Biochemist: What is the target, and where is its site?

Structural biologist: It is an ABM domain-containing protein from Corynebacterium. The site spans helices, strands and nearby loops, and mixes acidic and polar side chains with hydrophobic patches.

Biochemist: The binder is an antibody Fv, and these are the sequences.

Target: MSKIVFHCLVKPTESEALAEAFRTKLSEFDRAGRVSDVAVSVASADTDAQLVEQWERENPKEPLGERKVFRYLLSFDQHGGSLNELAMDLSELLTPRAELPPDPVLREFDELLESVATYPWNVAVFR

Starting binder: VH: DVKLVESGGGLVKPGGSLKLSCAASGFTFSYYYMSWVRQTPEKRLEWVAIISHNGSEKYYSDSVKGRFTISRDNAKNTLYLQMSSLKSEDTAMYYCTREDSEFSIDYYRSYWGQGTSVTVSS VL: DIQMTQSPASLSASVGETVTITCRASGNIRKYLAWYQQKQGKSPQLLVYNANRLMDGVPSRFSGSGSGTQYSLKINSLQPEDFGSYYCQHHFVVDYTFGGGTKLEIK

Structural biologist: Numbering is sequential along each chain. Binder residues carry HC or LC, for heavy or light chain, and unprefixed residues are the target's. Every structure and binding effect here comes from prediction rather than from the bench.

Biochemist: Is complex formation with the target favoured or disfavoured by HC H53K?

Structural biologist: Strongly disfavoured, in the prediction. HC H53, in CDR-H2, hydrogen bonds to the backbone of T47 and rests against D48. Lysine might seem suited to this acidic loop, but the mutant cannot be placed on the target with confidence. I infer that the ring's fit matters more than a positive charge. The starting design remains the running best.

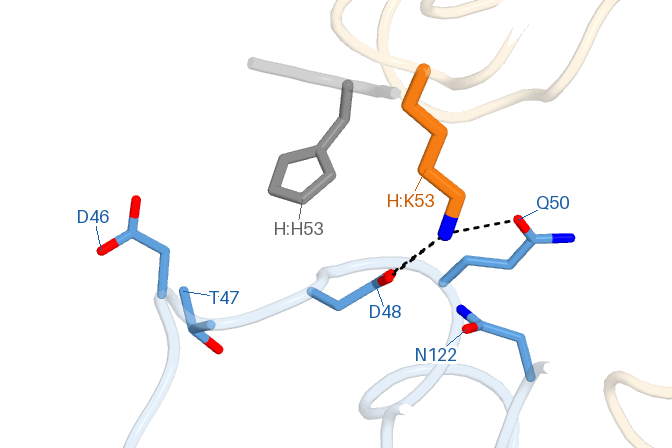
HC H53K near target D46, T47 and D48, with the old side chain gray, the new one orange and target residues blue. Here and below, any dashes link polar atoms that lie close in one sampled model; only those that persist from model to model count as bonds in the text.

Biochemist: Might the HC I105K mutant be expected to bind the target more poorly?

Structural biologist: No, it should bind far better, and it becomes the running best. In CDR-H3, the isoleucine has no stable contact and the lysine only grazes Q54. Elsewhere, the HC Y31 backbone gains a hydrogen bond to Q50 and HC E57 gains one to H7, though LC R30 approaches the like-charged R97. Lysine may suit the acidic surroundings, but its own contacts don't explain so large a gain.

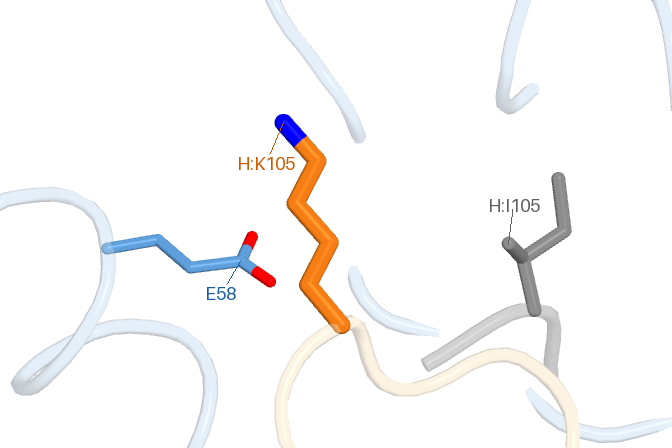
HC I105K near target E58, with the old binder laid onto the new pose.

Biochemist: If the running best acquires HC Y33K/D106F, which direction would binding move?

Structural biologist: Downward, most likely. HC Y33, in CDR-H1, hydrogen bonds to N122, whereas lysine merely brushes V123. HC D106 has no lasting contact, and phenylalanine hardly reaches S115. HC S104 gains packing on W121, but the newly acquired bonds to Q50 and H7 disappear. Losing the tyrosine is a plausible cause, though this pair cannot separate the substitutions.

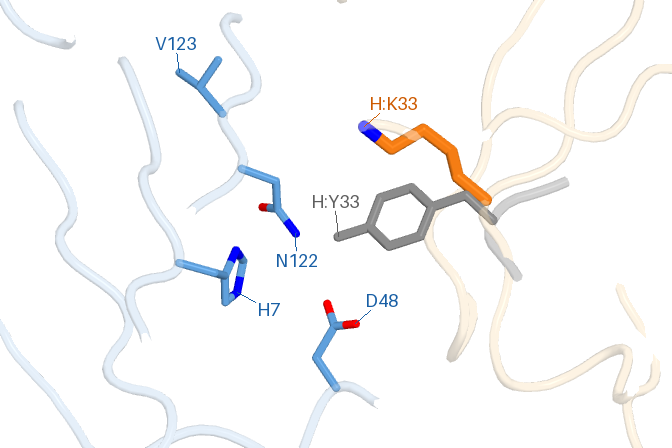
HC Y33K near target H7, D48, N122 and V123.

Biochemist: Would the binder bind better or worse after HC N54G/LC V93Y?

Structural biologist: Worse, the model suggests. Glycine gives up the hydrogen bond from HC N54 to D46. In CDR-L3, LC V93 lies against V123 and V125, while the bulkier tyrosine lies against N122 and V123. HC H53 trades its bond to the T47 backbone for one to D48, and HC Y33 loses N122. Either substitution could be unsettling these polar contacts.

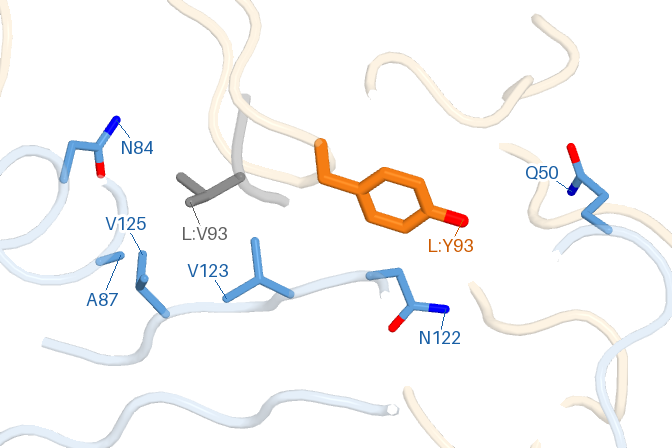
LC V93Y near target N122, V123 and V125.

Biochemist: Does HC F103Y/LC V94I enhance binding to the target?

Structural biologist: No, it is predicted to reduce binding. HC F103 lightly touches Q54 and W121, and tyrosine touches R57 just as lightly. LC V94 packs against A124, as does isoleucine. The HC Y31 backbone loses its bond to Q50, but these small shifts offer no clear explanation.

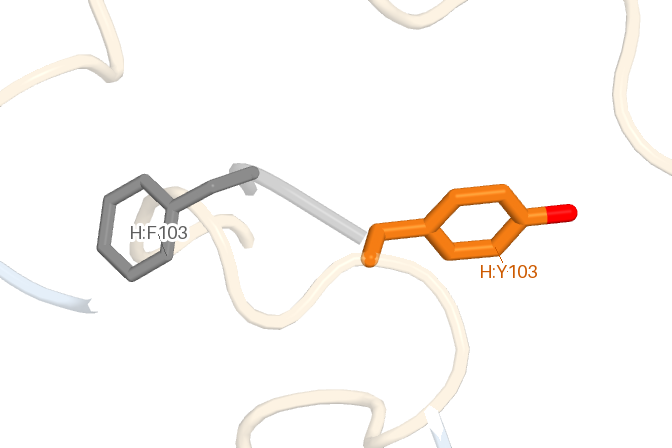
HC F103Y, with the old binder laid onto the new pose and no target residue close enough to draw.

Biochemist: Predict the direction in which HC S52R shifts affinity.

Structural biologist: Neither direction; affinity is likely about unchanged. The CDR-H2 serine has no steady contact, while arginine reaches H7 and hydrogen bonds to the D46 backbone. LC R30 also leaves the vicinity of R97. Perhaps the cost of ordering and desolvating a long side chain offsets those gains. The running best still carries only HC I105K.

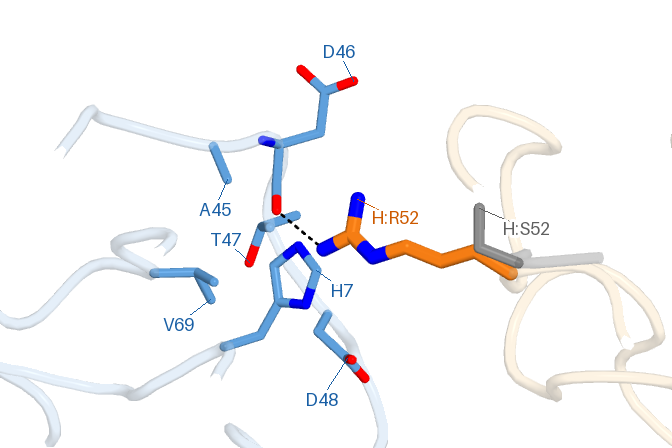
HC S52R near target H7, D46, T47 and D48.

Biochemist: Is complex formation favoured or disfavoured by HC N54R/E57Q?

Structural biologist: Heavily disfavoured, by prediction. HC N54 bonds to D46, while HC E57 packs against and hydrogen bonds to H7 and forms a salt bridge with R71. The mutant has no reliable placement, so new contacts cannot be read. Glutamine lacks the charge for that bridge and arginine is much longer than asparagine; either or both could be responsible.

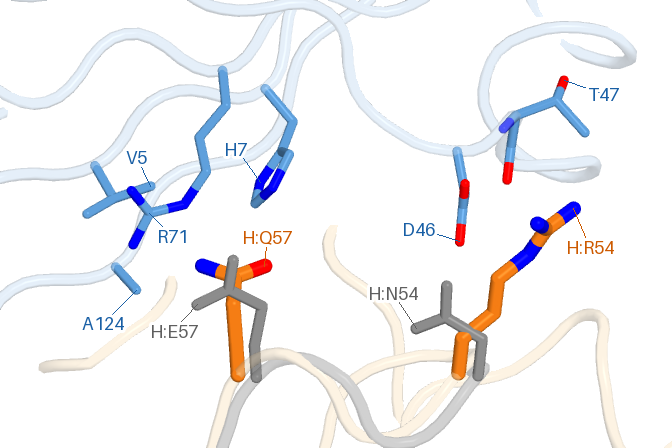
HC N54R/E57Q near target H7, D46 and R71, with the mutant laid onto the earlier design's pose.

Biochemist: Might HC E102N be expected to weaken binding?

Structural biologist: No, the mutant should bind better. The glutamate in CDR-H3 holds no consistent contact, whereas asparagine packs against Q50 and hydrogen bonds to Q54. A short, neutral amide can both donate and accept hydrogen bonds, which plausibly suits these helix glutamines. Shedding a negative charge near an acidic surface may also help. HC E102N joins HC I105K in the running best.

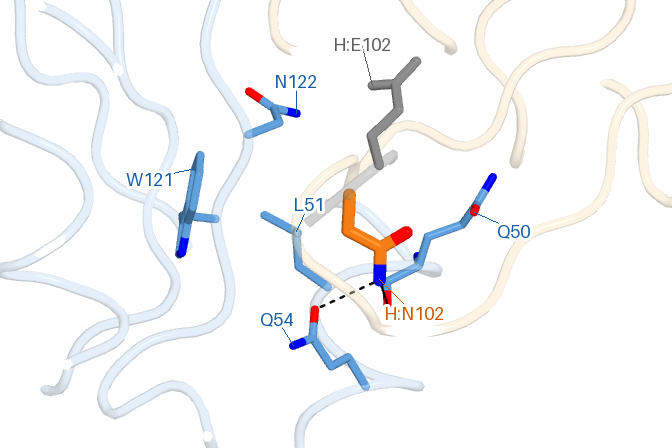
HC E102N near target Q50, Q54, W121 and N122.

Biochemist: Suppose the running best acquires HC Y107R/LC R30S. Which way would binding move?

Structural biologist: Most likely down. HC Y107 leans on R57, but arginine, which would face a like charge there, makes no steady contact. LC R30, in CDR-L1, packs against M88 and forms salt bridges with D89 and E92; serine keeps only a faint touch on M88. Both substitutions remove sensible chemistry, so I cannot divide the blame.

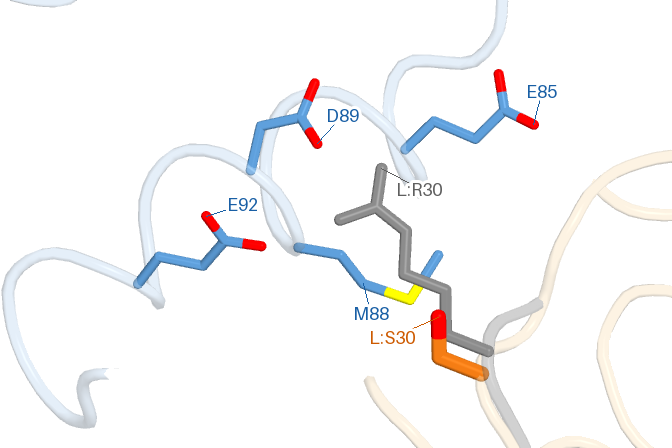
LC R30S near target M88, D89 and E92.

Biochemist: Would binding be better or worse after HC Y33R?

Structural biologist: Worse, according to the prediction. The tyrosine's hydrogen bond to N122 gives way to glancing contacts with Q50, N122 and V123. HC Y31 loses its backbone bond to Q50, and LC V93 comes off V123. This substitution stands alone and echoes the earlier lysine, suggesting that a flexible cation is a poor replacement for the rigid, hydroxyl-bearing ring.

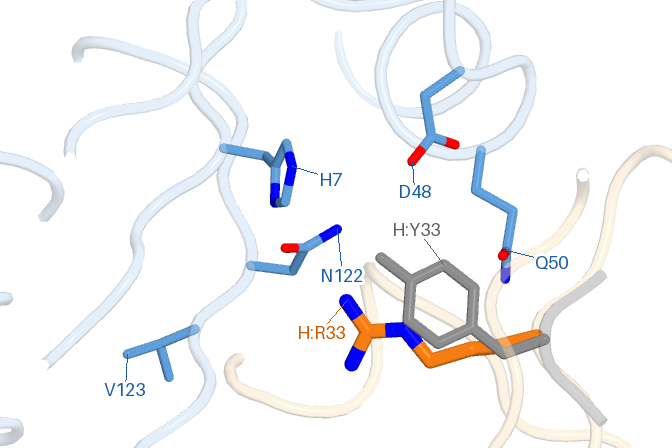
HC Y33R near target Q50, N122 and V123.

Biochemist: Does HC Y31S enhance binding?

Structural biologist: No, predicted binding is essentially unaltered, so it is not kept. The tyrosine covers A49 and bonds to Q50 through its backbone, while serine only skims both. HC S101 picks up packing against Q50, which may compensate. This ring appears more dispensable than its CDR-H1 neighbour HC Y33.

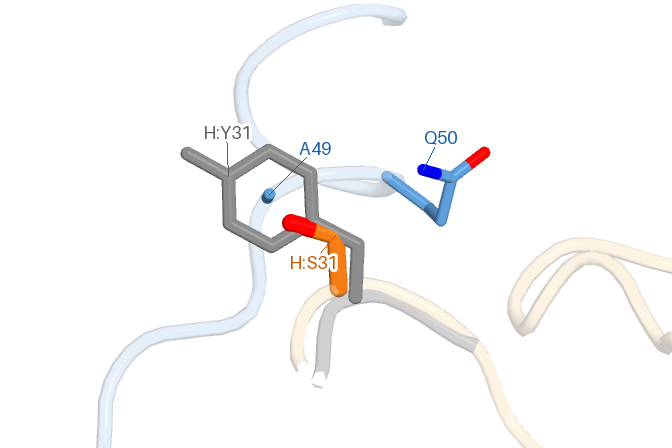
HC Y31S near target A49 and Q50.

Biochemist: Which way do you predict HC S101L shifts affinity?

Structural biologist: Downward; affinity likely drops. This CDR-H3 serine hydrogen bonds to D48 and, through its backbone, to N122. Leucine makes only marginal contact with Q50, W121 and N122. HC D100 gains a bond to Q50 and HC S104 one to E58, but HC Y31 and HC Y33 lose theirs to Q50 and N122. A bulky, nonpolar group probably fits this polar spot badly.

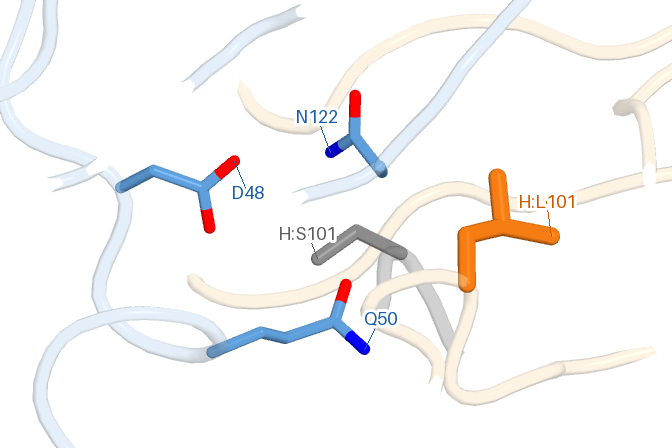
HC S101L near target D48, Q50 and N122.

Biochemist: Is complex formation favoured or disfavoured by LC R53Y?

Structural biologist: Neither; it is modelled as about the same, and the arginine stays. LC R53, in CDR-L2, forms a salt bridge with E114, and tyrosine finds no stable partner. HC E57 meanwhile gains packing against R71. The lost bridge may be worth little, as is common for those exposed to water.

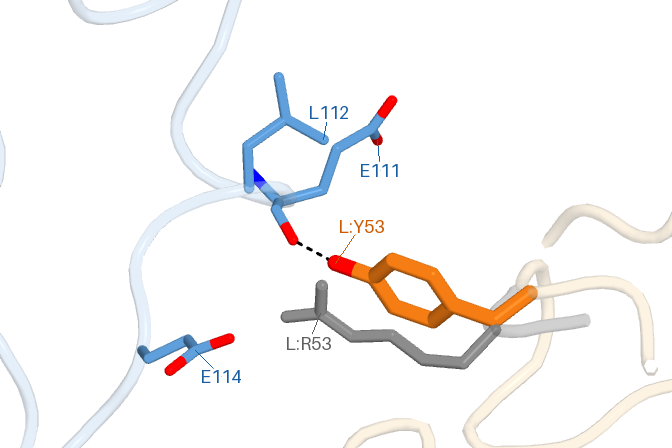
LC R53Y near target E111, L112 and E114.

Biochemist: Might the LC F92I mutant be expected to bind more poorly?

Structural biologist: No, binding should be similar. The CDR-L3 phenylalanine sits against A87, M88, W121 and V123, and isoleucine retains M88 and W121. A smaller hydrophobic side chain seems sufficient for this patch, but with no gain the running best keeps phenylalanine.

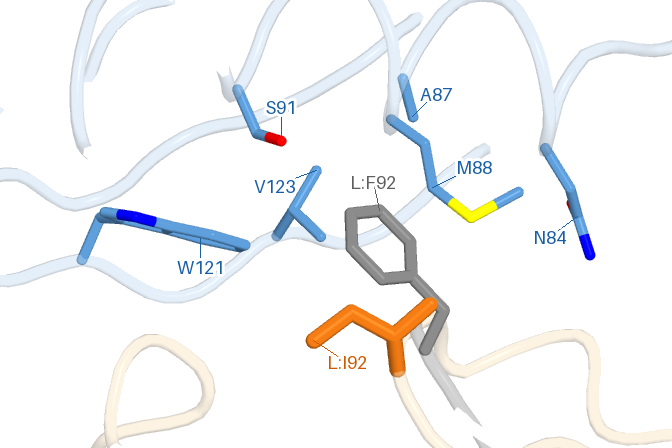
LC F92I near target A87, M88, W121 and V123.

Biochemist: If the running best takes on HC S104K, where would binding go?

Structural biologist: Probably nowhere; it stays flat, and the serine remains. Both side chains rest on W121, and lysine finds no acidic partner, which may be why its charge brings no predicted benefit.

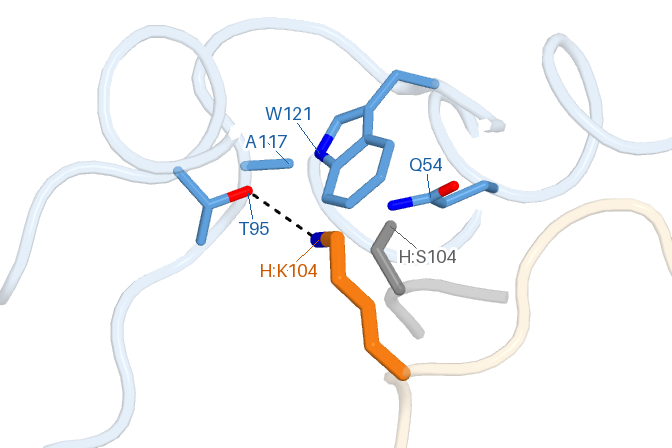
HC S104K near target Q54, T95, A117 and W121.

Biochemist: Would the binder bind better or worse after HC F103K/LC D95Y?

Structural biologist: Better, by prediction, and both substitutions are carried forward. HC F103 only grazes W121 and V123. Lysine packs against W121, while its backbone hydrogen bonds to Q54 and to the W121 backbone. LC D95 scarcely meets V125, whereas tyrosine packs against it, a more natural partner for valine. HC D100 and HC N102 gain bonds to Q50, and HC S104 to R57, although HC Y31 loses its Q50 bond and some light-chain packing goes. CDR-H3 seems to seat more closely, but neither substitution can be credited alone.

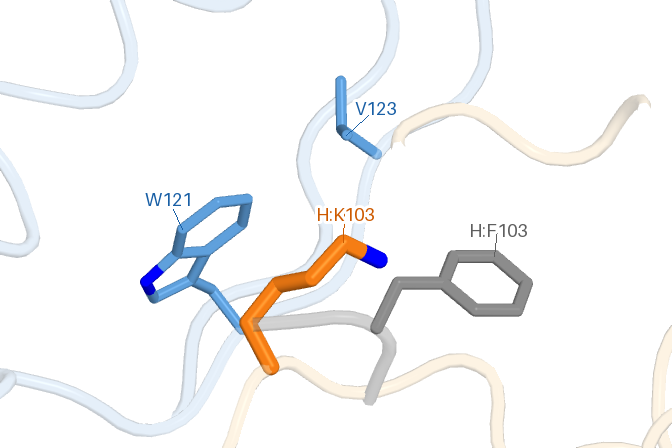
HC F103K near target W121 and V123.

Biochemist: Which design is best overall?

Structural biologist: The one carrying HC E102N/F103K/I105K and LC D95Y. It is predicted to bind far better than the start, with a confidently modelled interface.

Final binder: VH: DVKLVESGGGLVKPGGSLKLSCAASGFTFSYYYMSWVRQTPEKRLEWVAIISHNGSEKYYSDSVKGRFTISRDNAKNTLYLQMSSLKSEDTAMYYCTREDSNKSKDYYRSYWGQGTSVTVSS VL: DIQMTQSPASLSASVGETVTITCRASGNIRKYLAWYQQKQGKSPQLLVYNANRLMDGVPSRFSGSGSGTQYSLKINSLQPEDFGSYYCQHHFVVYYTFGGGTKLEIK

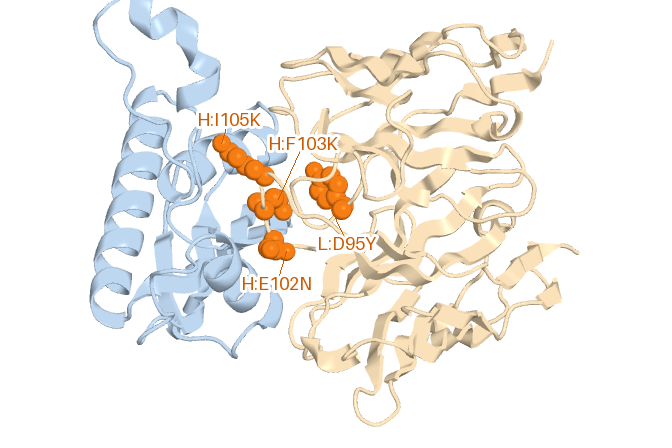
The whole final complex, with the target pale blue, the binder pale orange and side chains that differ from the start as orange spheres.

Biochemist: What does this target want from a binder?

Structural biologist: The predictions favour a polar CDR-H3 along the Q50 to E58 stretch of helix: a small polar residue at HC 101, a neutral amide at HC 102, lysine at HC 105 and, together with LC Y95, lysine at HC 103. They favour keeping HC Y33 for N122 and HC H53 for T47 and D48. With less certainty, since these change only in pairs, they support HC N54 for D46, acidic HC E57 for R71, aromatic HC Y107 for R57, and basic LC R30 for D89 and E92.

CDR-L3 supplies hydrophobic side chains for M88, W121 and V123 through V125, with phenylalanine or isoleucine serving at LC 92. HC 31, HC 52, HC 104 and LC 53 tolerate the substitutions tried without benefit. The predictions argue against leucine at HC 101 and against long cations at HC 33 or HC 53: even beside acidic residues, added positive charge appears to be no substitute for a well-fitted hydrogen bond.